An arginine stands on a loop of our target, a GCN5 family acetyltransferase from Actinomycetes. It brings a positive charge to a site otherwise made of hydrophobic, polar and acidic residues.

The target sequence: MPKFRPLANNLETARLRMRPWTPADSTSIRRLWEERDPRALRRIDSDGRPTVEEFRTNIENQLAESALNGLELLAIETKHDGEFIGYCGLVVGNSTLDEPEIAYELFKHAHGNGYATEASRAVLSAAQDTGRTRLWATVRAWNLASFRVLEKVGFVDSGKVDPDPVRGDSVWMTWPALPSGHN

The starting minibinder, 72 residues long: GIFEKTFEEIKKALRFLIRKLDEGEIPKEKAPKVKEFIEGMKKNIAKLPESEQKEAEELVEEVEEKVEELEQ

Co-folded model of the target and the binder:
């Protein structure tokens, strides 16, 4: 018997619909990467890579992985006009399948509307429905907006940091808060 | 990463599949999906330094052998 149920692959909130990726999302995802901070490890390089077709292939591979491990990254659309604004979901990342990482990324024009918080809360609730009791997130130390979103959702700084003086340290946040175990 | 895996992420994903195949937790009808994932993973592996490619390719071969056994 699998230890956890699969993450629901269709979620709905007051303002958002969240659905599986399709290969047609490749152009939009590439545009998300074009907005990434210059310090990001994965960016569109000077030769224009990854191309839209490479993203299509990467989406297909991600969908195959999701079918096998039960974790999902979900495309986010606003209900009022159907616009794709980014994604939110769970990945193994540098954690584990049992205690996966929440990840999200939105177009800059969608920032400031509470959408990331709204989507992340829906994913957290769906994660609990799988039977999971702990999630993680990794945030570059310079990415203050992501800390605020995750804090609103209920994540806390875990005290774990992966140093990276070139790209910025990765701070591990976790939900729920860890027990206070000293003093 | 989300769309491009590091060496450690590749090993983690492949070892997960090996364990699930050994434990009989992947039904036969999902064999095509495992093969699809492996073909995409080979593209990620090709981007690694050559020394890391060999270790990752050995794990891929192990998954491929177990998927063939599953299909029988």
């Amino acid at each position: 018997m699998p230890k956890f149920r699969p993450l629901a692959n269709n979620l709905e909130t007051a303002r958002l619909r969240m659905r599986p990726w399709t290969p047609a999302d490749s152009t939009s995802i590439r545009r998300l990467w074009e907005e990434r901070d210059p310090r990001a490890l994965r960016r569109i390089d000077s030769d224009g890579r990854p191309t839209v077709e490479e993203f299509r292939t990467n989406i297909e591979n991600q969908l195959a992985e999701s079918a096998l491990n039960g974790l999902e990254l979900l495309a986010i659309e606003t209900k009022h006009d159907g616009e794709f604004i980014g994604y939110c979901g769970l990945v193994v990342g540098n954690s584990t399948l049992d205690e996966p990482e929440i990840a999200y990324e939105l177009f800059k024009h969608a920032h400031g509307n509470g959408y990331a918080t709204e989507a992340s809360r829906a994913v957290l609730s769906a994660a609990q429905d799988t039977g999971r009791t702990r999630l993680w997130a990794t945030v570059r130390a310079w990415n203050l907006a992501s800390f605020r979103v995750l804090e609103k959702v209920g994540f806390v700084d875990s005290g774990k940091v992966d140093p990276d003086p070139v790209r910025g340290d990765s701070v591990w946040m976790t939900w729920p808060a860890l027990p206070s175990g000293h003093n | 990463g989300i769309f491009e895996k590091t060496f450690e992420e590749i090993k983690k994903a492949l070892r997960f599949l090996i364990r699930k195949l050994d434990e009989g937790e992947i039904p036969k009808e999902k064999a095509p999906k495992v093969k699809e994932f492996i073909e995409g993973m080979k593209k990620n592996i090709a981007k690694l330094p050559e020394s890391e490619q060999k270790e990752a390719e050995e794990l891929v071969e192990e998954v491929e052998e177990k998927v063939e056994e599953l299909e029988q």

The binder meets the site with its N-terminal loop and first two helices. Each round mutates the baseline, the best design so far, and only a variant that comes out ahead replaces it. All structures and outcomes here come from computation, with nothing measured in the lab.

What does Lys33→Phe do in the binder's second helix? The lysine lies against the target's Ala67 and Leu68.

Result: The variant comes out far ahead in the prediction and becomes the baseline. Phe33 keeps both contacts and adds the target's Ala64, while the binder's Phe3 picks up target Phe55. A flat, nonpolar ring probably covers this patch of alanines and leucine better than a flexible, charged chain.

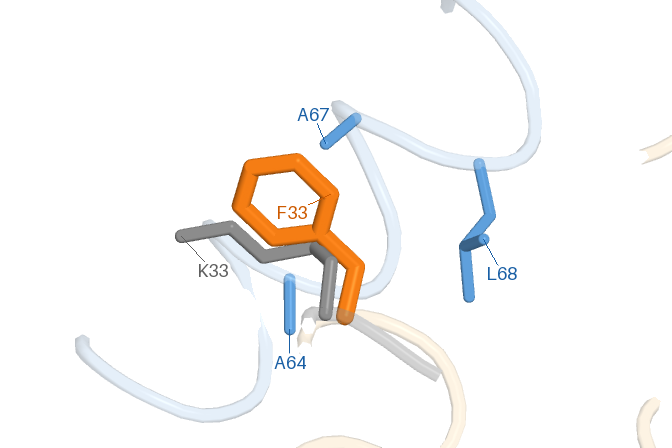
Lys33→Phe, with the old side chain in gray, the new one in orange, and the target's Ala64, Ala67 and Leu68 in blue. Dashes in these pictures mark polar contacts in a single prediction; the text counts only contacts that most of the models share.

How does Phe37→Thr fare, one helical turn along? The phenylalanine rests on the target's Glu65 and Leu68, and its backbone hydrogen-bonds to target Asn61.

Result: It falls far behind in the prediction, and the binder can no longer be placed reliably. A short, polar threonine likely cannot fill the space the ring leaves.

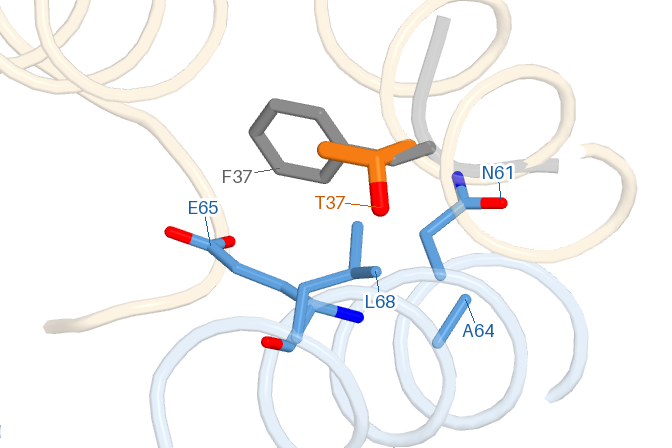
Phe37→Thr beside the target's Asn61, Ala64, Glu65 and Leu68.

What about Glu9→Asn, in the binder's first helix? The glutamate only grazes Gly93 and Asn94 on a target loop.

Result: The prediction puts it far behind, with no dependable binding arrangement. Such light contacts do not explain so large a loss.

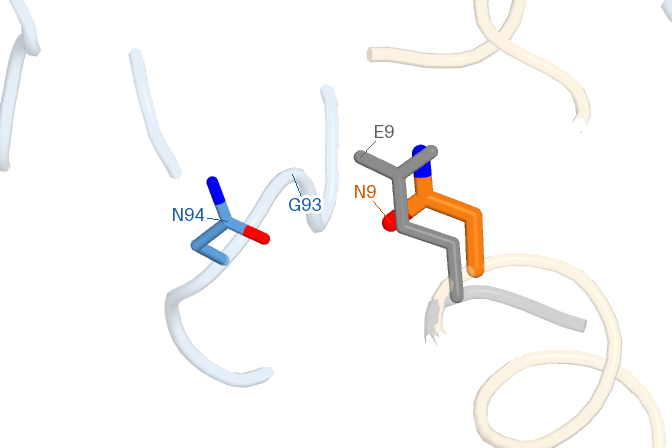
Glu9→Asn near the target's Gly93 and Asn94.

What happens with Phe37→Tyr/Ala56→Leu? The binder's Phe37 covers the target's Glu65 and Leu68, while its Ala56, in the third helix, has no lasting contact with the target.

Result: The pair comes out far behind, and the predicted placement is uncertain. Tyrosine's hydroxyl may fit the interface poorly, or leucine may disturb the binder's fold; this round cannot separate the two.

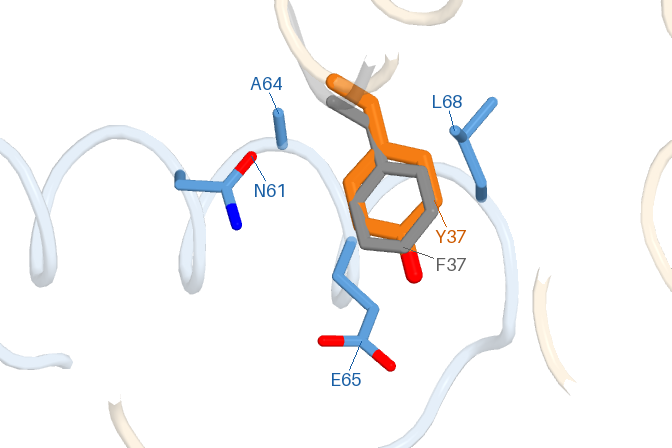
Phe37→Tyr with the target's Asn61, Ala64, Glu65 and Leu68.

Where does Phe3→Gly/Phe37→Asn land? Phe3, on the binder's N-terminal loop, sits in a target pocket of Trp21, Ile29, Trp33, Phe55, Asn58, Ile59 and Gln62. The binder's Phe37 leans on target Glu65 and Leu68.

Result: Far behind in the prediction, with no convincing complex. Removing both rings probably sacrifices much buried hydrophobic surface, though each mutation's share is unknown.

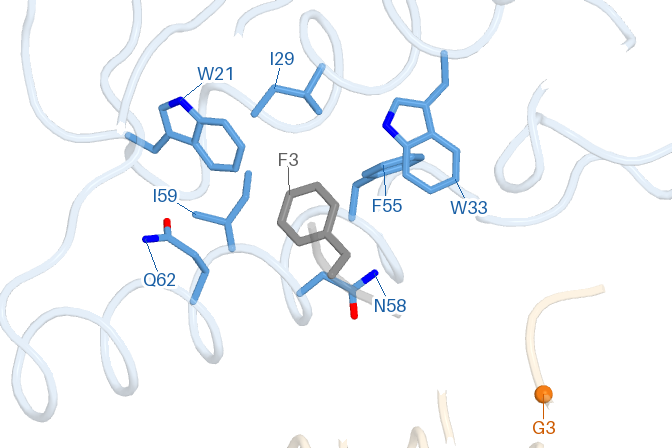
Phe3→Gly, laid onto the earlier design's pose, among target residues including Trp21, Ile29, Trp33 and Phe55.

What does Glu36→Asp change in the binder's second helix? The glutamate touches the target's Ala64, lies near its similarly charged Glu60, and makes a backbone hydrogen bond to its Asn61.

Result: This one comes out behind in the prediction. Asp36 keeps the backbone bond but loses Ala64, suggesting that the shorter side chain gives up useful nonpolar contact.

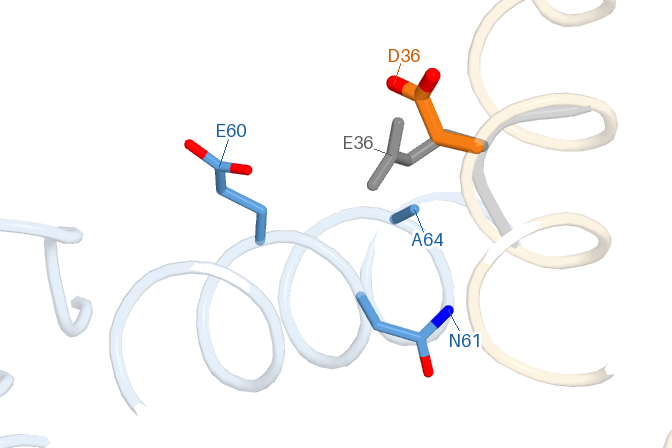
Glu36→Asp next to the target's Glu60, Asn61 and Ala64.

How does Phe3→Tyr/Phe37→Asn compare? The binder's Phe3 occupies the pocket around target Trp21 and Phe55, and its Phe37 lies over target Glu65 and Leu68.

Result: The variant ends far behind in the prediction and finds no trustworthy position on the target. The pocket may dislike a hydroxyl, but losing the ring at position 37 could be enough, as it was with threonine.

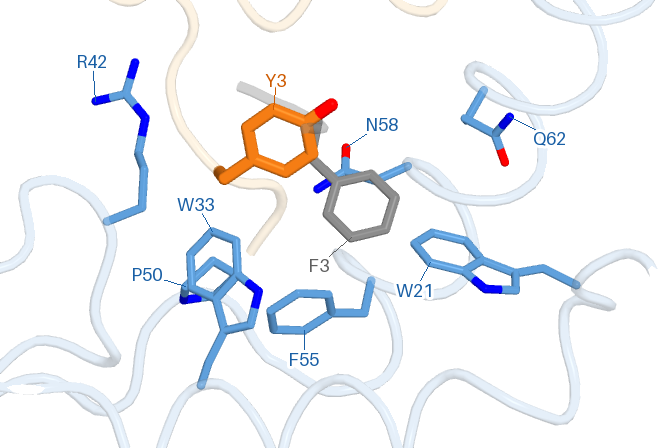
Phe3→Tyr, laid onto the earlier design's pose, with target residues including Trp21, Trp33, Arg42 and Phe55.

What comes of Val34→Leu? This valine, in the binder's second helix, sits against the target's Leu68.

Result: It drops far behind in the prediction, leaving the docking unresolved. Both side chains are hydrophobic, so the trouble is probably leucine's greater size or different branching.

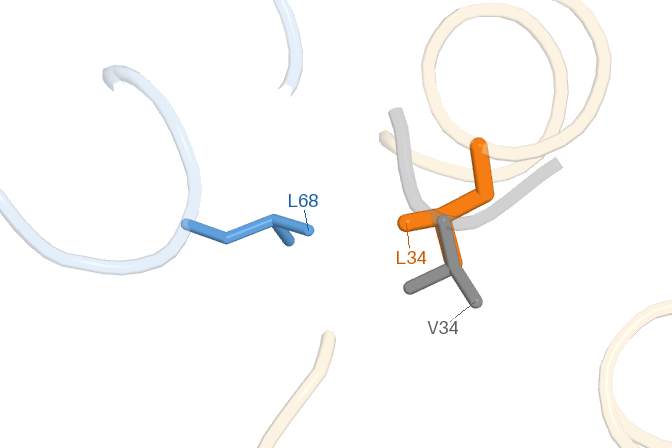
Val34→Leu beside the target's Leu68.

How does Glu9→Gln do? The binder's glutamate makes only glancing contact with the target's Gly93 and Asn94.

Result: Glutamine comes out ahead in the prediction and joins the baseline. It hydrogen-bonds to target Asn94, while the binder's Lys12 loses its bond to that residue's backbone. Asparagine offers the same amide on a shorter chain and fares badly, so reach seems to matter.

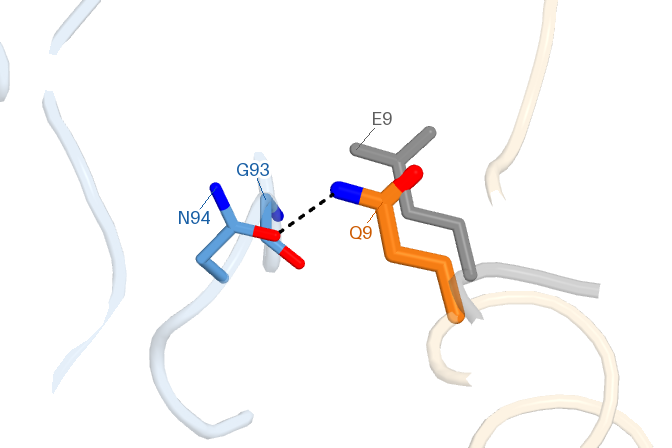
Glu9→Gln with the target's Gly93 and Asn94.

What is the effect of Glu4→Met/Gly40→Ser? On the binder's loop, Glu4 lies along the target's Arg42 and forms a salt bridge with it. Gly40, in the second helix, just brushes target Asn61.

Result: Together they land far behind in the prediction. Met4 stays against Arg42 and makes a backbone hydrogen bond to it, but the salt bridge is gone. Ser40 hydrogen-bonds to Asn61, while the binder's Glu36 and Phe37 lose their backbone bonds to it. The lost charge pair or crowding by serine could be responsible.

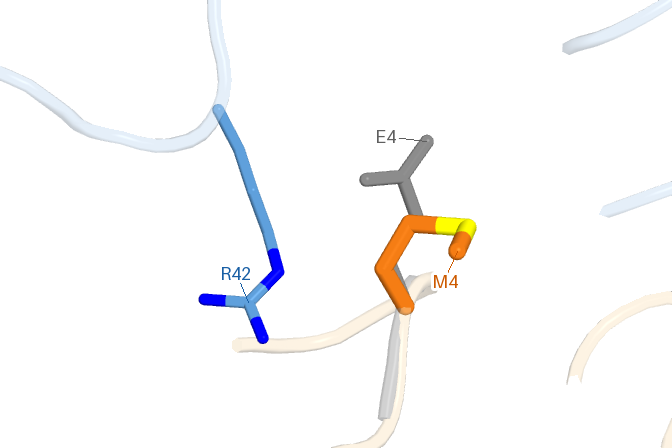
Glu4→Met alongside the target's Arg42.

Where does Glu36→Ile leave the design? The binder's glutamate contacts the target's Ala64 and negatively charged Glu60, and its backbone bonds to target Asn61.

Result: Ahead in the prediction, so Ile36 is carried forward. It keeps the Ala64 contact, although binder positions 36 and 37 lose their backbone bonds to Asn61. Isoleucine plausibly removes the charge repulsion while preserving the nonpolar contact that aspartate gives up.

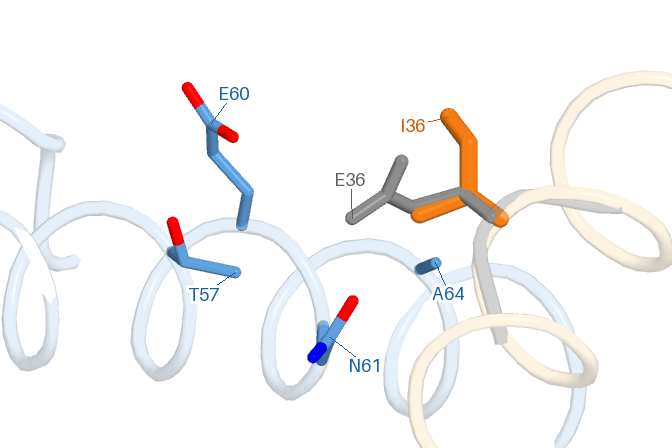
Glu36→Ile with the target's Thr57, Glu60, Asn61 and Ala64.

What follows from Phe33→Tyr? The binder's ring spans the target's Ala64, Ala67 and Leu68.

Result: The two come out about level in the prediction, and Phe33 stays. Tyrosine covers the same residues, suggesting that the ring does the work and the hydroxyl is simply tolerated.

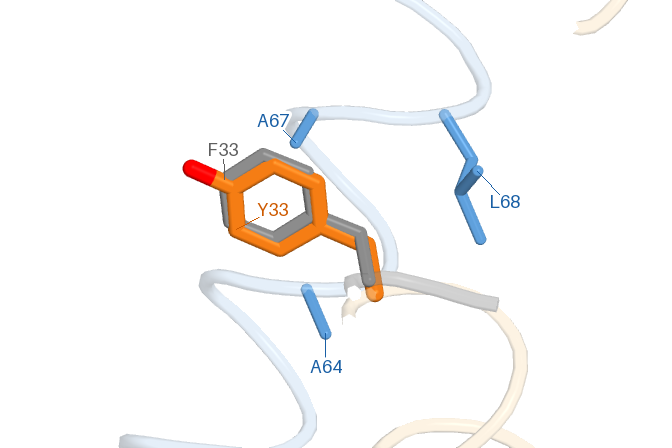
Phe33→Tyr against the target's Ala64, Ala67 and Leu68.

And Lys43→Asn, farther along the binder's second helix? The lysine only skims the target's Thr57.

Result: The prediction is roughly a tie, and the baseline keeps its lysine. Asparagine makes no persistent target contact, so this position appears to contribute little.

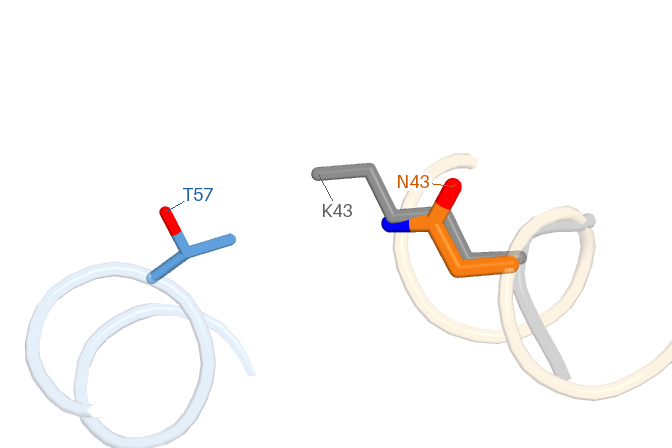
Lys43→Asn near the target's Thr57.

How does Glu4→Tyr/Phe16→Asp turn out? The binder's Glu4 holds target Arg42 through a salt bridge and a backbone hydrogen bond. Phe16, in the first helix, rests on the target's Asn69 and Leu97.

Result: The pair comes out ahead in the prediction, and both mutations enter the baseline. Tyr4 gives up the salt bridge, keeps the backbone bond and nestles against the target's Trp33, Arg42 and Pro50. Asp16 scarcely reaches Leu97, and the binder's Ile26 now meets target Leu68. Tyrosine's broader contact is a plausible cause, but neither mutation is tested alone.

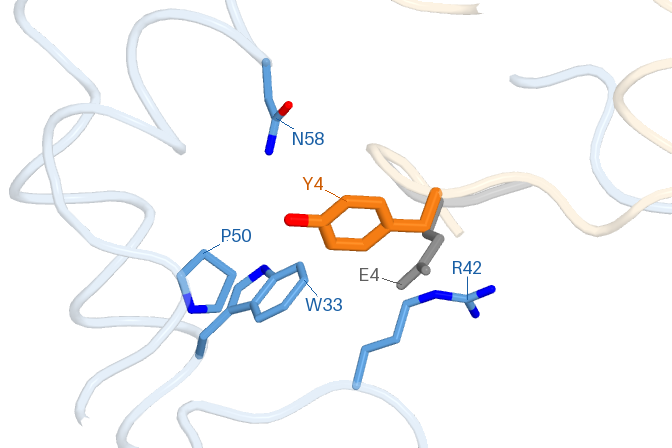
Glu4→Tyr among the target's Trp33, Arg42, Pro50 and Asn58.

What does Ala13→His do in the binder's first helix? The alanine lightly touches the target's Glu65.

Result: Histidine finishes far behind in the prediction. It reaches target Val92, but the binder's Leu17 and Ile26 both lose contact with target Leu68. The bulkier side chain may wedge the surfaces apart.

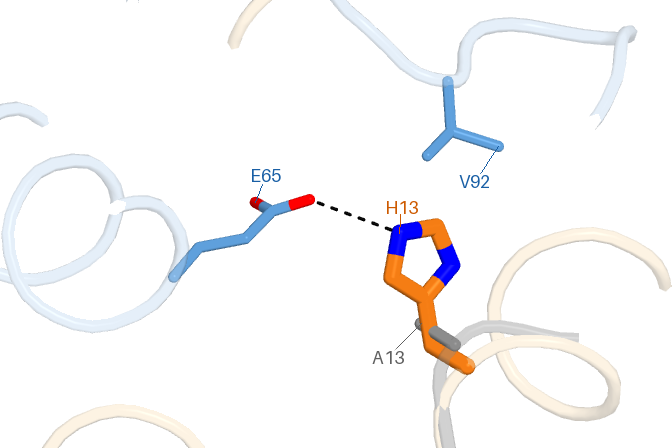
Ala13→His with the target's Glu65 and Val92.

How about Lys20→Tyr/Ile36→Phe? Lys20, in the binder's first helix, grazes the target's Leu68, Asn69 and Leu97, while its Ile36 sits on target Ala64.

Result: The prediction places this variant far behind. Tyr20 settles on Leu97 and Phe36 spreads over the target's Glu60, Asn61 and Ala64, but the binder's Gln9 and Leu17 lose their close fit with target Gly93 and Leu68, respectively. Either ring might be nudging the binder out of position.

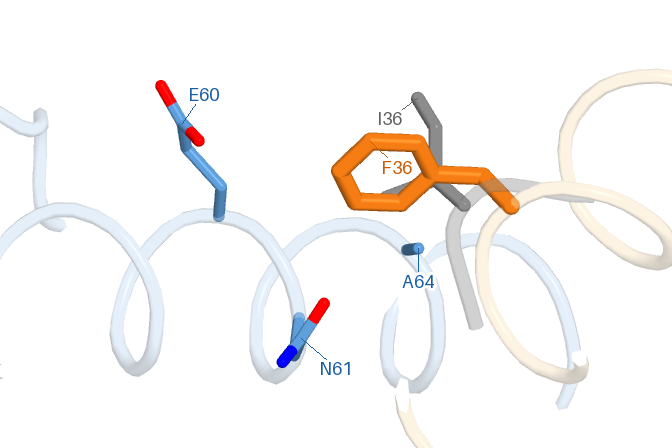
Ile36→Phe beside the target's Glu60, Asn61 and Ala64.

What happens with Phe3→Arg? The binder's phenylalanine is surrounded by the target's Trp21, Ile29, Trp33, Phe55, Asn58 and Ile59.

Result: Arginine comes out far behind in the prediction. The pocket contacts give way to a backbone hydrogen bond to target Arg42, and the binder's Leu17 loses target Leu68. A charged group is probably too costly to bury in this largely hydrophobic pocket.

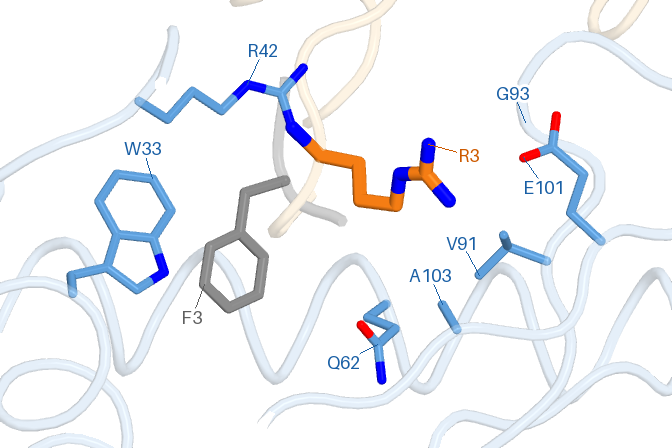
Phe3→Arg with target residues including Trp33, Arg42, Gln62 and Glu101.

How does Lys5→Asn fare on the binder's loop? The lysine forms a salt bridge with the target's Glu65.

Result: It trails far behind in the prediction. Asn5 hydrogen-bonds to target Arg42 instead. The binder's Tyr4 shifts from target Trp33 to Glu65, and its Phe3 loses target Ile29 and Ile59. The salt bridge likely helps hold the loop where both rings fit.

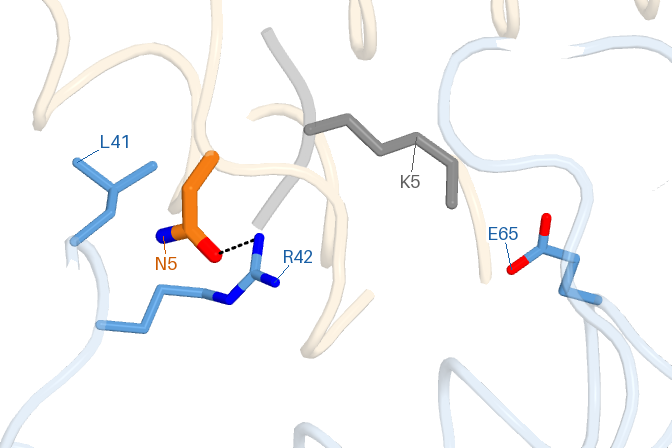
Lys5→Asn with the target's Leu41, Arg42 and Glu65.

The best design of the series carries Glu4→Tyr/Glu9→Gln/Phe16→Asp/Lys33→Phe/Glu36→Ile. It comes out far ahead of the start in the prediction, with a confidently modelled interface.

Its sequence: GIFYKTFEQIKKALRDLIRKLDEGEIPKEKAPFVKIFIEGMKKNIAKLPESEQKEAEELVEEVEEKVEELEQ

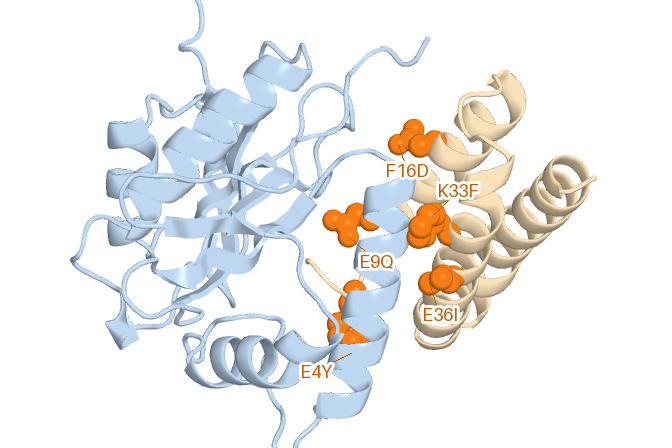
The whole final complex, with the target in pale blue, the binder in pale orange and the side chains that differ from the start as orange spheres.

So what does this target want from a binder? On the N-terminal loop, the predictions favor Phe3 in the target's hydrophobic pocket and Lys5 paired with target Glu65, while Ile2 lies against target Trp21, Leu73 and Tyr87. Tyr4 fits beside the target's Trp33, Arg42 and Pro50, though its advantage is seen only together with Asp16.

Along the target helix bearing Ala64 and Leu68, they favor closely fitted nonpolar side chains on the binder: an aromatic ring at 33, valine at 34, isoleucine rather than an acid at 36, and phenylalanine at 37. In the binder's first helix, they favor a small residue at 13 and a glutamine at 9, long enough to hydrogen-bond with the target's Gly93 and Asn94.

The changes to avoid, by these predictions, are putting a positive charge at binder position 3, breaking the salt bridge at 5, shortening the side chain at 9 or 36, removing the ring at 37, and adding bulk at 13 or 34.